The starting design was an 86-residue helical minibinder for the core-binding (CB) domain-containing protein of Mycobacterium. Its second helix lay across a largely hydrophobic face of the target, flanked by the first and third. Every structure and binding outcome described here was predicted by computation, not measured.

Target sequence: MTVRVQRVDEGYRLGGDWEGLDSANAFLTHLAGRGFSAATVRAYAFDVANLARFLTERDVTLSEVQAPLVFDWIDWQGYAAPVGPSRAQLQPRR

Starting design: MTVEEALEIIEESKERVKELLKELKEESEGSETGSEARYLAAILQAKENYRIVRGARGKFSKKEREELYKEIEEAFEELVKLAEEQ

Structure prediction before any mutation:
Amino acid sequence: MTVRVQRVDEGYRLGGDWEGLDSANAFLTHLAGRGFSAATVRAYAFDVANLARFLTERDVTLSEVQAPLVFDWIDWQGYAAPVGPSRAQLQPRR
Amino acid sequence: MTVEEALEIIEESKERVKELLKELKEESEGSETGSEARYLAAILQAKENYRIVRGARGKFSKKEREELYKEIEEAFEELVKLAEEQ
């Protein structure tokens, strides 16, 4: 099961099968209705889709999230991120 | 960025989210979906503040970082409490 960002006439929404889906879409619809830019709403949509995957992996519902878990979420997002100097080492050399 | 600037960012974002919580509450009064949408706003605020402080990690001492993380947690807990009210 995958939560995916969908472009719609009034901005962005989430599709898929996640217990927090309706709540996420209520939030995103609210932002669009209050004049947040499409780019801002899109960024939130991707963040929430990422959160949904993180919580599903841990079998945690949206209402159960506590502050330490939010910190873990940030670590999880970055655990596979390449180190910038290491990327330079992959460039061709003469 | 200074500790004082980071504290202002945390406080300012908390106050902005309090306004969002009031708006979300008015739109979906009493619904479980509305309550969870408000909770989501608190989660996203905490995530963004943690990201900002971590992105500036070279500018703060260990003690200063721990202070900022504590302030972020306290702001989150305040917003969660507000989100769970009706």
């Amino acid at each position: 099961m995958t939560v995916r960002v969908q472009r719609v006439d009034e901005g962005y929404r989430l599709g898929g099968d996640w217990e927090g889906l309706d709540s996420a879409n209520a939030f995103l619809t609210h932002l669009a209705g209050r004049g947040f830019s499409a780019a801002t709403v899109r960024a939130y949509a991707f963040d929430v889709a990422n959160l949904a995957r993180f919580l599903t992996e841990r079998d945690v519902t949206l209402s159960e999230v506590q502050a330490p878990l939010v910190f873990d979420w940030i670590d999880w997002q970055g655990y596979a991120a390449p180190v910038g100097p290491s990327r330079a080492q992959l460039q061709p050399r003469r | 960025m200074t500790v004082e600037e980071a504290l202002e960012i945390i406080e300012e974002s908390k106050e902005r989210v309090k306004e969002l919580l009031k708006e979300l509450k008015e739109e979906s009064e009493g619904s479980e979906t509305g309550s969870e949408a408000r909770y989501l706003a608190a989660i996203l605020q905490a995530k963004e503040n943690y990201r900002i402080v971590r992105g500036a990690r070279g500018k703060f001492s260990k003690k200063e970082r721990e202070e900022l993380y504590k302030e972020i947690e306290e702001a989150f807990e305040e917003l969660v409490k507000l989100a769970e009210e009706q």

Binder helix 2 placed L40, I43 and L44 against a patch formed by target F27, V48, V65 and W73, while its K47 and R54 paired with target D47 and D75. Helix 1 met target H30 and R34, and helix 3 met target Q66, A67 and F71. Each mutant carried one binder mutation and was compared with the template, the best design up to that point.

I9→V shortened a helix 1 residue that had no steady contact with the target. The mutant was predicted to bind about as well as the template. Valine also stayed clear of the target, which probably explains the indifference.

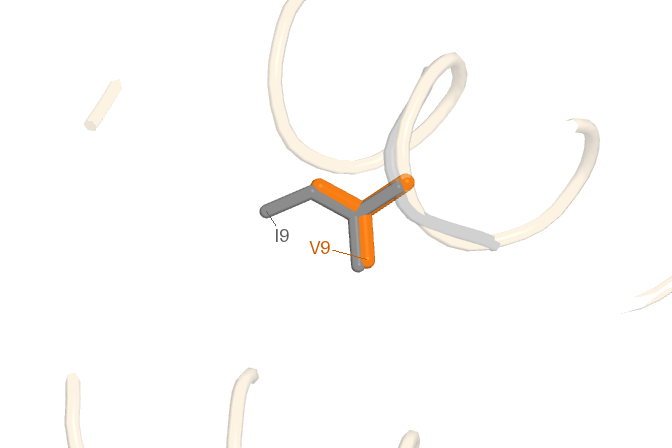
The site of I9→V, with no target residue near enough to draw; close-ups show the old side chain in gray, the new one in orange and target residues in blue. Here and below, any dashes link polar atoms that lie close in one sampled model; a bond that most other predictions lack is treated as absent in the text.

E36→Q neutralized a helix 2 glutamate that hydrogen-bonded to target S23 and lay near the like charge of target E19. The mutation did not appreciably alter modelled binding. Glutamine kept the hydrogen bond without the charge, suggesting that the repulsion had cost little.

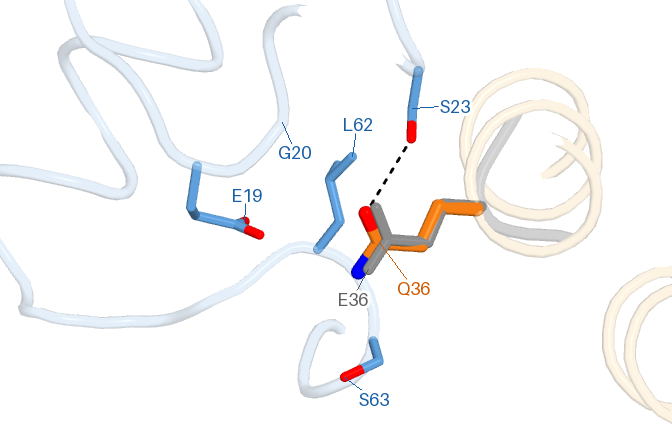
E36→Q with target E19, S23, L62 and S63.

L24→Y replaced a helix 1 leucine that rested on target F27 and H30. This variant was a weaker predicted binder than the template. Tyrosine hydrogen-bonded to the backbone of target A26 but left F27, and binder E23 lost its hydrogen bond to target H30. The larger, more polar side chain apparently disturbed its neighbors.

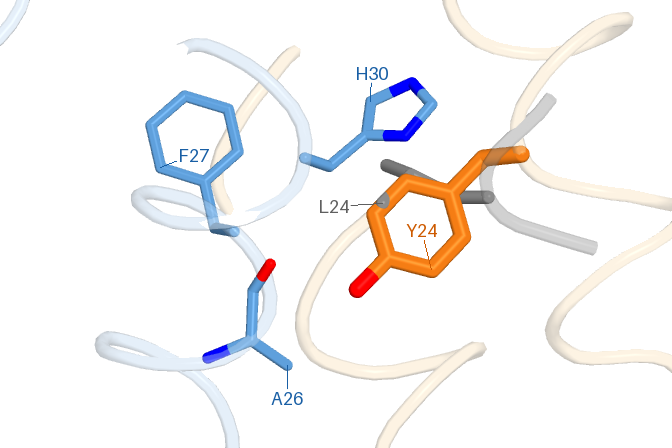
L24→Y with target A26, F27 and H30.

L44→F altered the middle of helix 2, where leucine touched target F27, Y44, V48 and W73. It made the computed interaction stronger, and the mutant became the template. Phenylalanine kept those partners and added target D47, while binder I43 and A46 reached target L51 and V70. The ring probably filled this aromatic-lined pocket more completely.

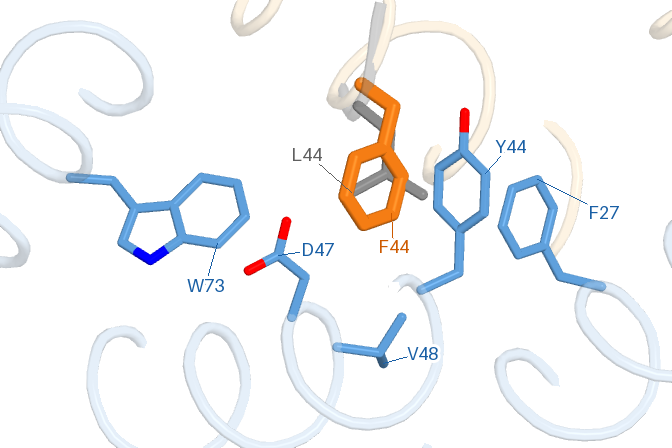
L44→F with target F27, Y44, D47, V48 and W73.

E23→D shortened a helix 1 glutamate that hydrogen-bonded to target H30 and formed a salt bridge with target R34. Versus the template, it was predicted to bind worse. Aspartate held R34 but lost H30, so the longer side chain seemed necessary to span both.

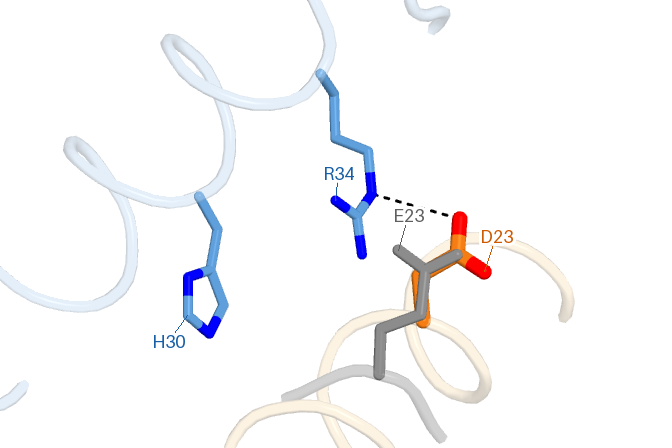
E23→D with target H30 and R34.

Y39→A removed a helix 2 ring that leaned on target S63. The mutant was expected to bind much as the template did. Alanine only grazed target L62, which binder E36 now also touched. The ring evidently contributed little at this edge.

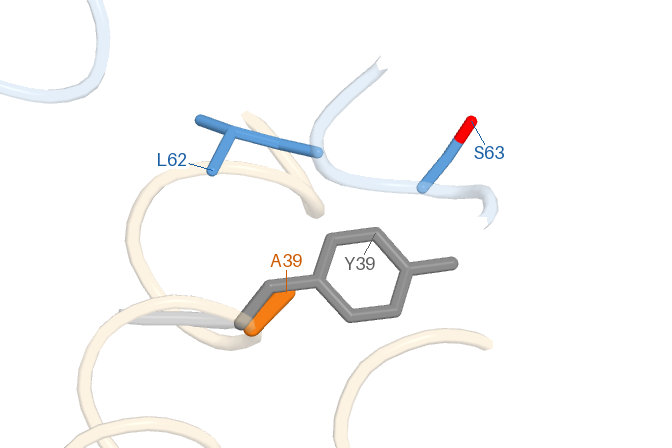
Y39→A with target L62 and S63.

E48→H exchanged a helix 2 glutamate that lacked any steady target contact. The mutation boosted predicted binding and was carried forward alongside F44. Histidine lay against Q89 in the target's C-terminal loop, and binder R51 gained target I74. Either the new packing or the removal of a negative charge could have been responsible.

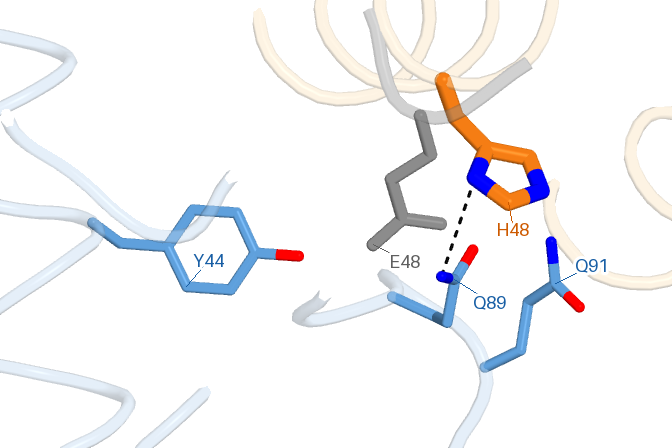
E48→H with target Y44, Q89 and Q91.

A46→V enlarged a helix 2 alanine that touched target V70. The variant was essentially no different from the template in modelled binding. Valine additionally reached target A67 and F71, but binder I43 lost target W73, and the two effects may have cancelled.

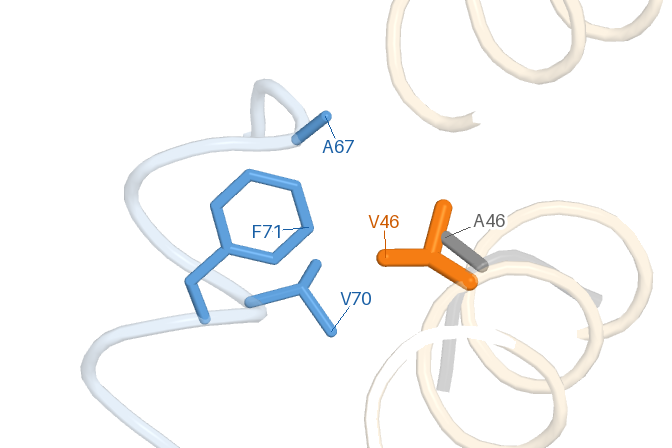
A46→V with target A67, V70 and F71.

F44→W put a larger ring where phenylalanine met target F27, Y44, D47, V48 and W73. It made the predicted interaction far weaker. Tryptophan hydrogen-bonded to and packed against target Y44 but lost the other partners, and binder R16, L20 and H48 let go of target Q91, L90 and Q89. The indole was probably too large for the pocket.

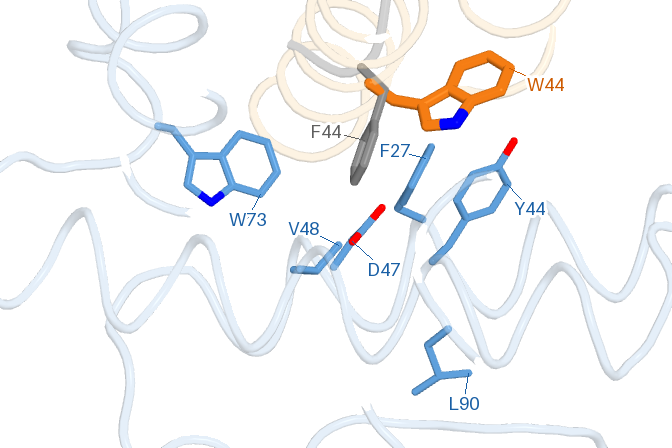
F44→W with target F27, Y44, D47, V48, W73 and L90.

Q45→R introduced a charge at a helix 2 position that only brushed target L90. Versus the template, it was computed to bind far worse. Arginine found no steady partner, and binder A46 and F76 lost target V70 and V65. These modest changes did not explain so large a drop.

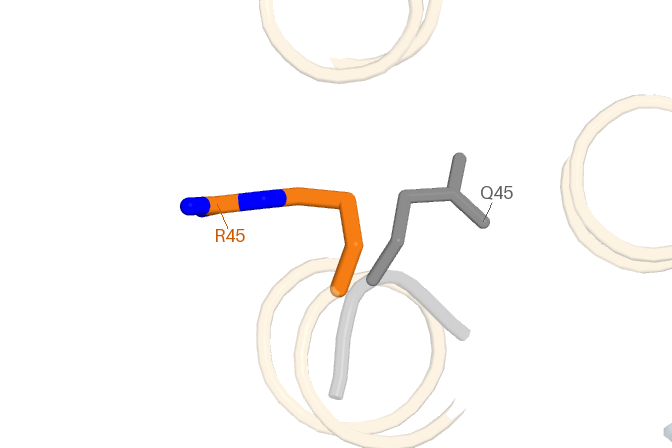
The site of Q45→R, with no target residue near enough to draw.

Y50→F removed the hydroxyl from a helix 2 tyrosine that packed against target F71, I74 and D75 and hydrogen-bonded to D75. The mutant was predicted to bind about as avidly as the template. Phenylalanine lost D75 but covered target A67, V70, F71 and I74, implying that the ring mattered more than the hydrogen bond.

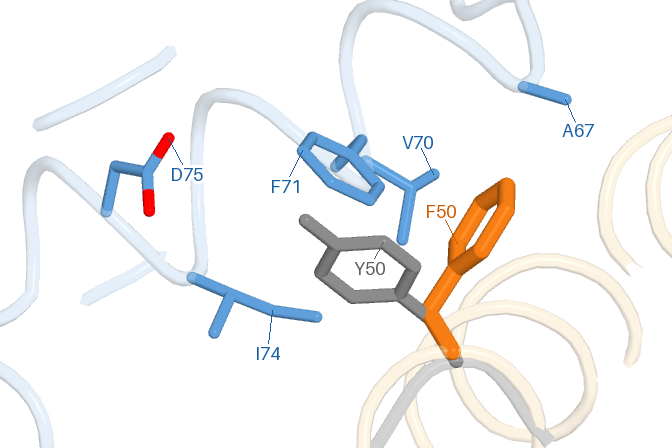
Y50→F with target A67, V70, F71, I74 and D75.

E73→L substituted a helix 3 glutamate lying against target A67. The mutation reduced modelled binding. Leucine touched target A67 and P68, while binder F76 lost target V65. The contacts offered no clear cause, though this peripheral site may prefer a polar residue.

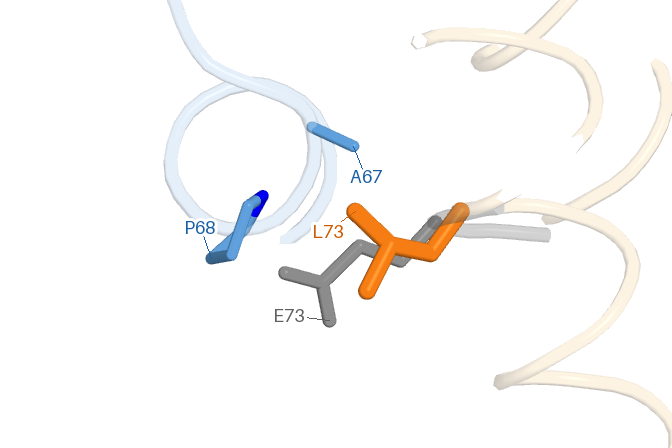
E73→L with target A67 and P68.

S13→L enlarged a helix 1 serine with no steady hold on the target. This variant was a weaker predicted binder than the template. Leucine likewise found no partner and binder R51 gained target Y79, leaving the loss unexplained.

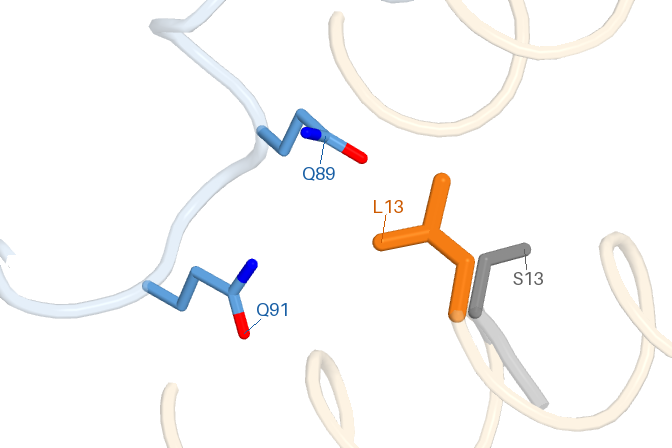
S13→L with target Q89 and Q91.

A46→Y placed an aromatic ring where the helix 2 alanine met target V70. It made the computed interaction far weaker. Tyrosine reached target V70, F71 and I74, but binder R16, R51 and F76 lost target Q91, I74 and V65. Since valine had been tolerated, the ring probably exceeded the available space and disturbed the fit elsewhere.

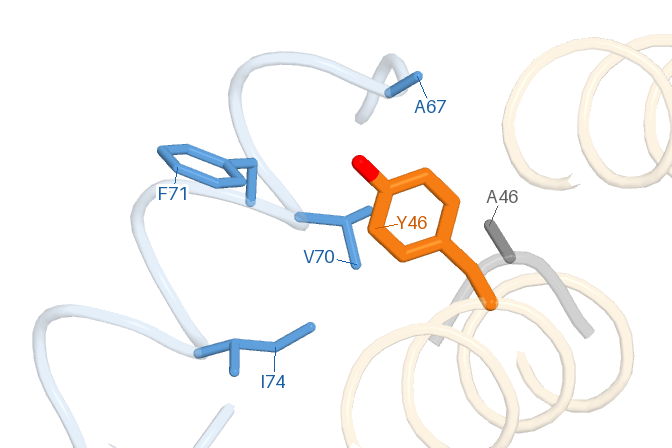
A46→Y with target A67, V70, F71 and I74.

Y50→R replaced the tyrosine that lay on target F71 and I74 and hydrogen-bonded to target D75. Versus the template, it was expected to bind worse. Arginine kept F71 and I74 and formed a salt bridge with D75, but binder A46 and R51 lost target V70 and I74. Together with the phenylalanine result, this suggested that the surface favored an aromatic ring over a charge pair.

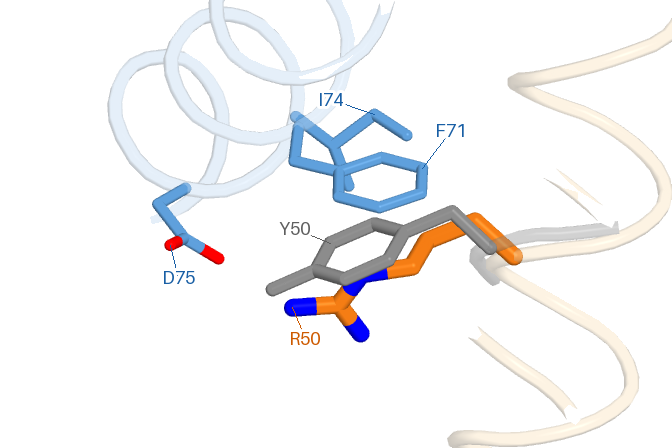
Y50→R with target F71, I74 and D75.

H48→M exchanged the histidine resting on target Q89. The mutant was predicted to bind about as well as the template, which kept histidine. Methionine lost Q89 and only skimmed target S86. The earlier gain at this position therefore probably owed more to removing glutamate than to the Q89 contact.

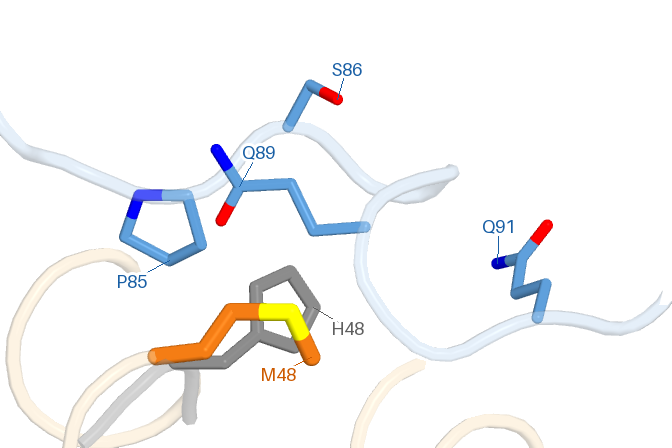
H48→M with target P85, S86, Q89 and Q91.

A41→R lengthened a helix 2 alanine in marginal contact with target F27 and L90. The mutation reduced computed binding. Arginine packed against F27, but the binder shifted: its R16 and L20 left target Q91 and L90, and its E23 lost the hydrogen bond to target H30. The site seemed too confined for a long, charged side chain.

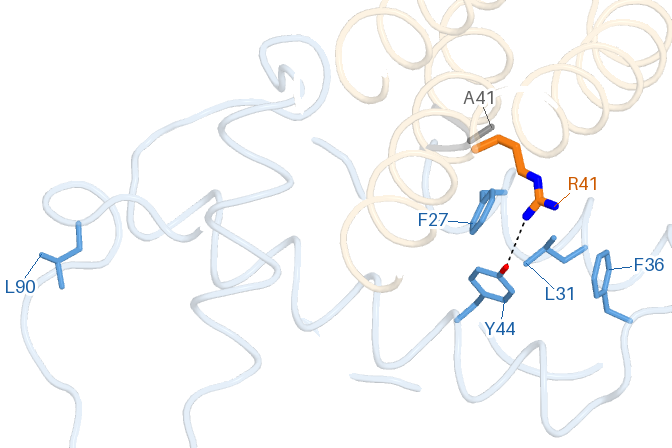
A41→R with target F27, L31, F36, Y44 and L90.

F76→H changed a helix 3 phenylalanine that touched target V65, Q66 and A67. The variant was a stronger predicted binder and became the template. Histidine stayed on Q66 and A67 and hydrogen-bonded to the V65 backbone, while binder K47 gained target V70. A polar ring plausibly suited the exposed backbone of this target loop.

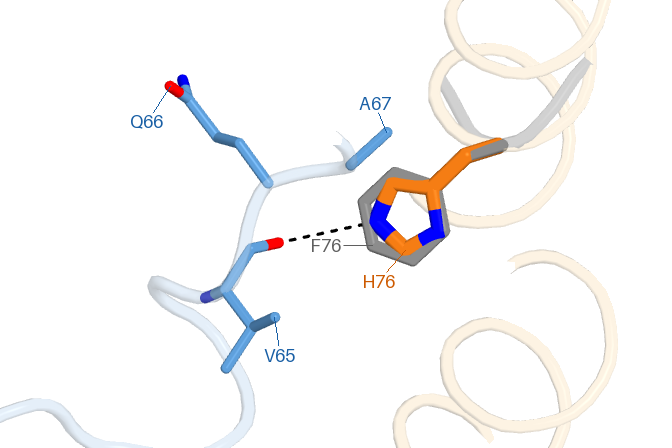
F76→H with target V65, Q66 and A67.

E32→R reversed the charge of a helix 2 residue without steady target contacts. It made the modelled interaction neither clearly stronger nor weaker. Arginine engaged nothing either, consistent with a position outside the interface.

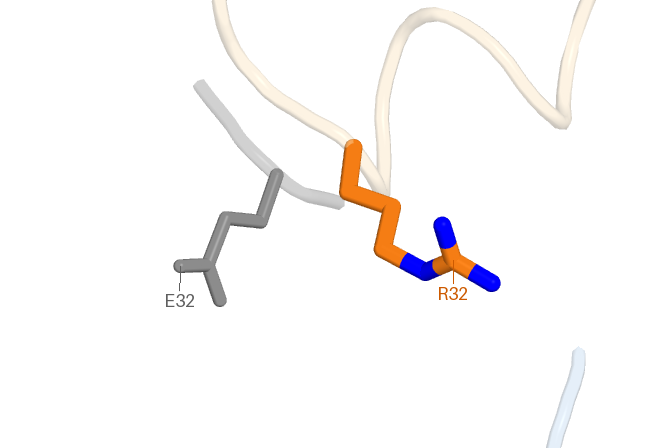
The site of E32→R, with no target residue near enough to draw.

The best design overall combined L44→F, E48→H and F76→H. It was predicted to bind far better than the starting design, with a confidently modelled interface.

Final design: MTVEEALEIIEESKERVKELLKELKEESEGSETGSEARYLAAIFQAKHNYRIVRGARGKFSKKEREELYKEIEEAHEELVKLAEEQ

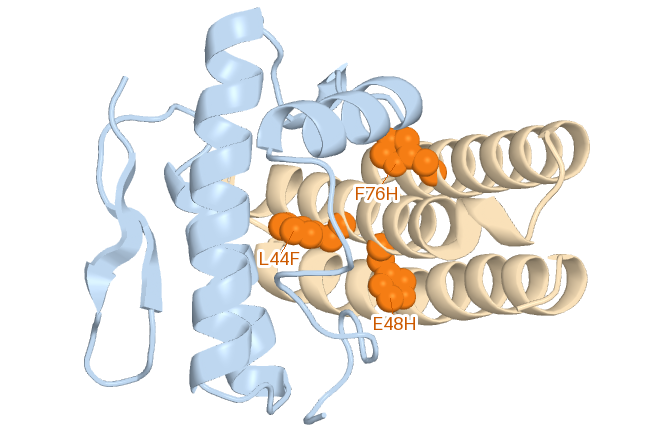
The final complex, with the target in pale blue, the binder in pale orange and side chains that differ from the start as orange spheres.

The predictions favored an interface carried by binder helix 2, with phenylalanine at position 44 in the pocket of target F27, Y44, V48 and W73, where leucine did less well and tryptophan far less. Binder position 50 needed an aromatic ring on target F71 and I74, positions 41 and 46 favored small residues, and position 48 preferred histidine or methionine to glutamate. Binder L40 and I43 added hydrophobic packing, and K47 and R54 formed salt bridges to target D47 and D75, although these were never varied. On the flanks, the models favored binder E23 spanning target H30 and R34, L24 beside it, and H76 bonded to the target V65 backbone. They disfavored arginine at binder positions 41, 45 and 50, tyrosine at 24 and 46, and leucine at 13 and 73. Touching more target residues was not enough, and bulk that displaced neighboring contacts generally lowered predicted binding.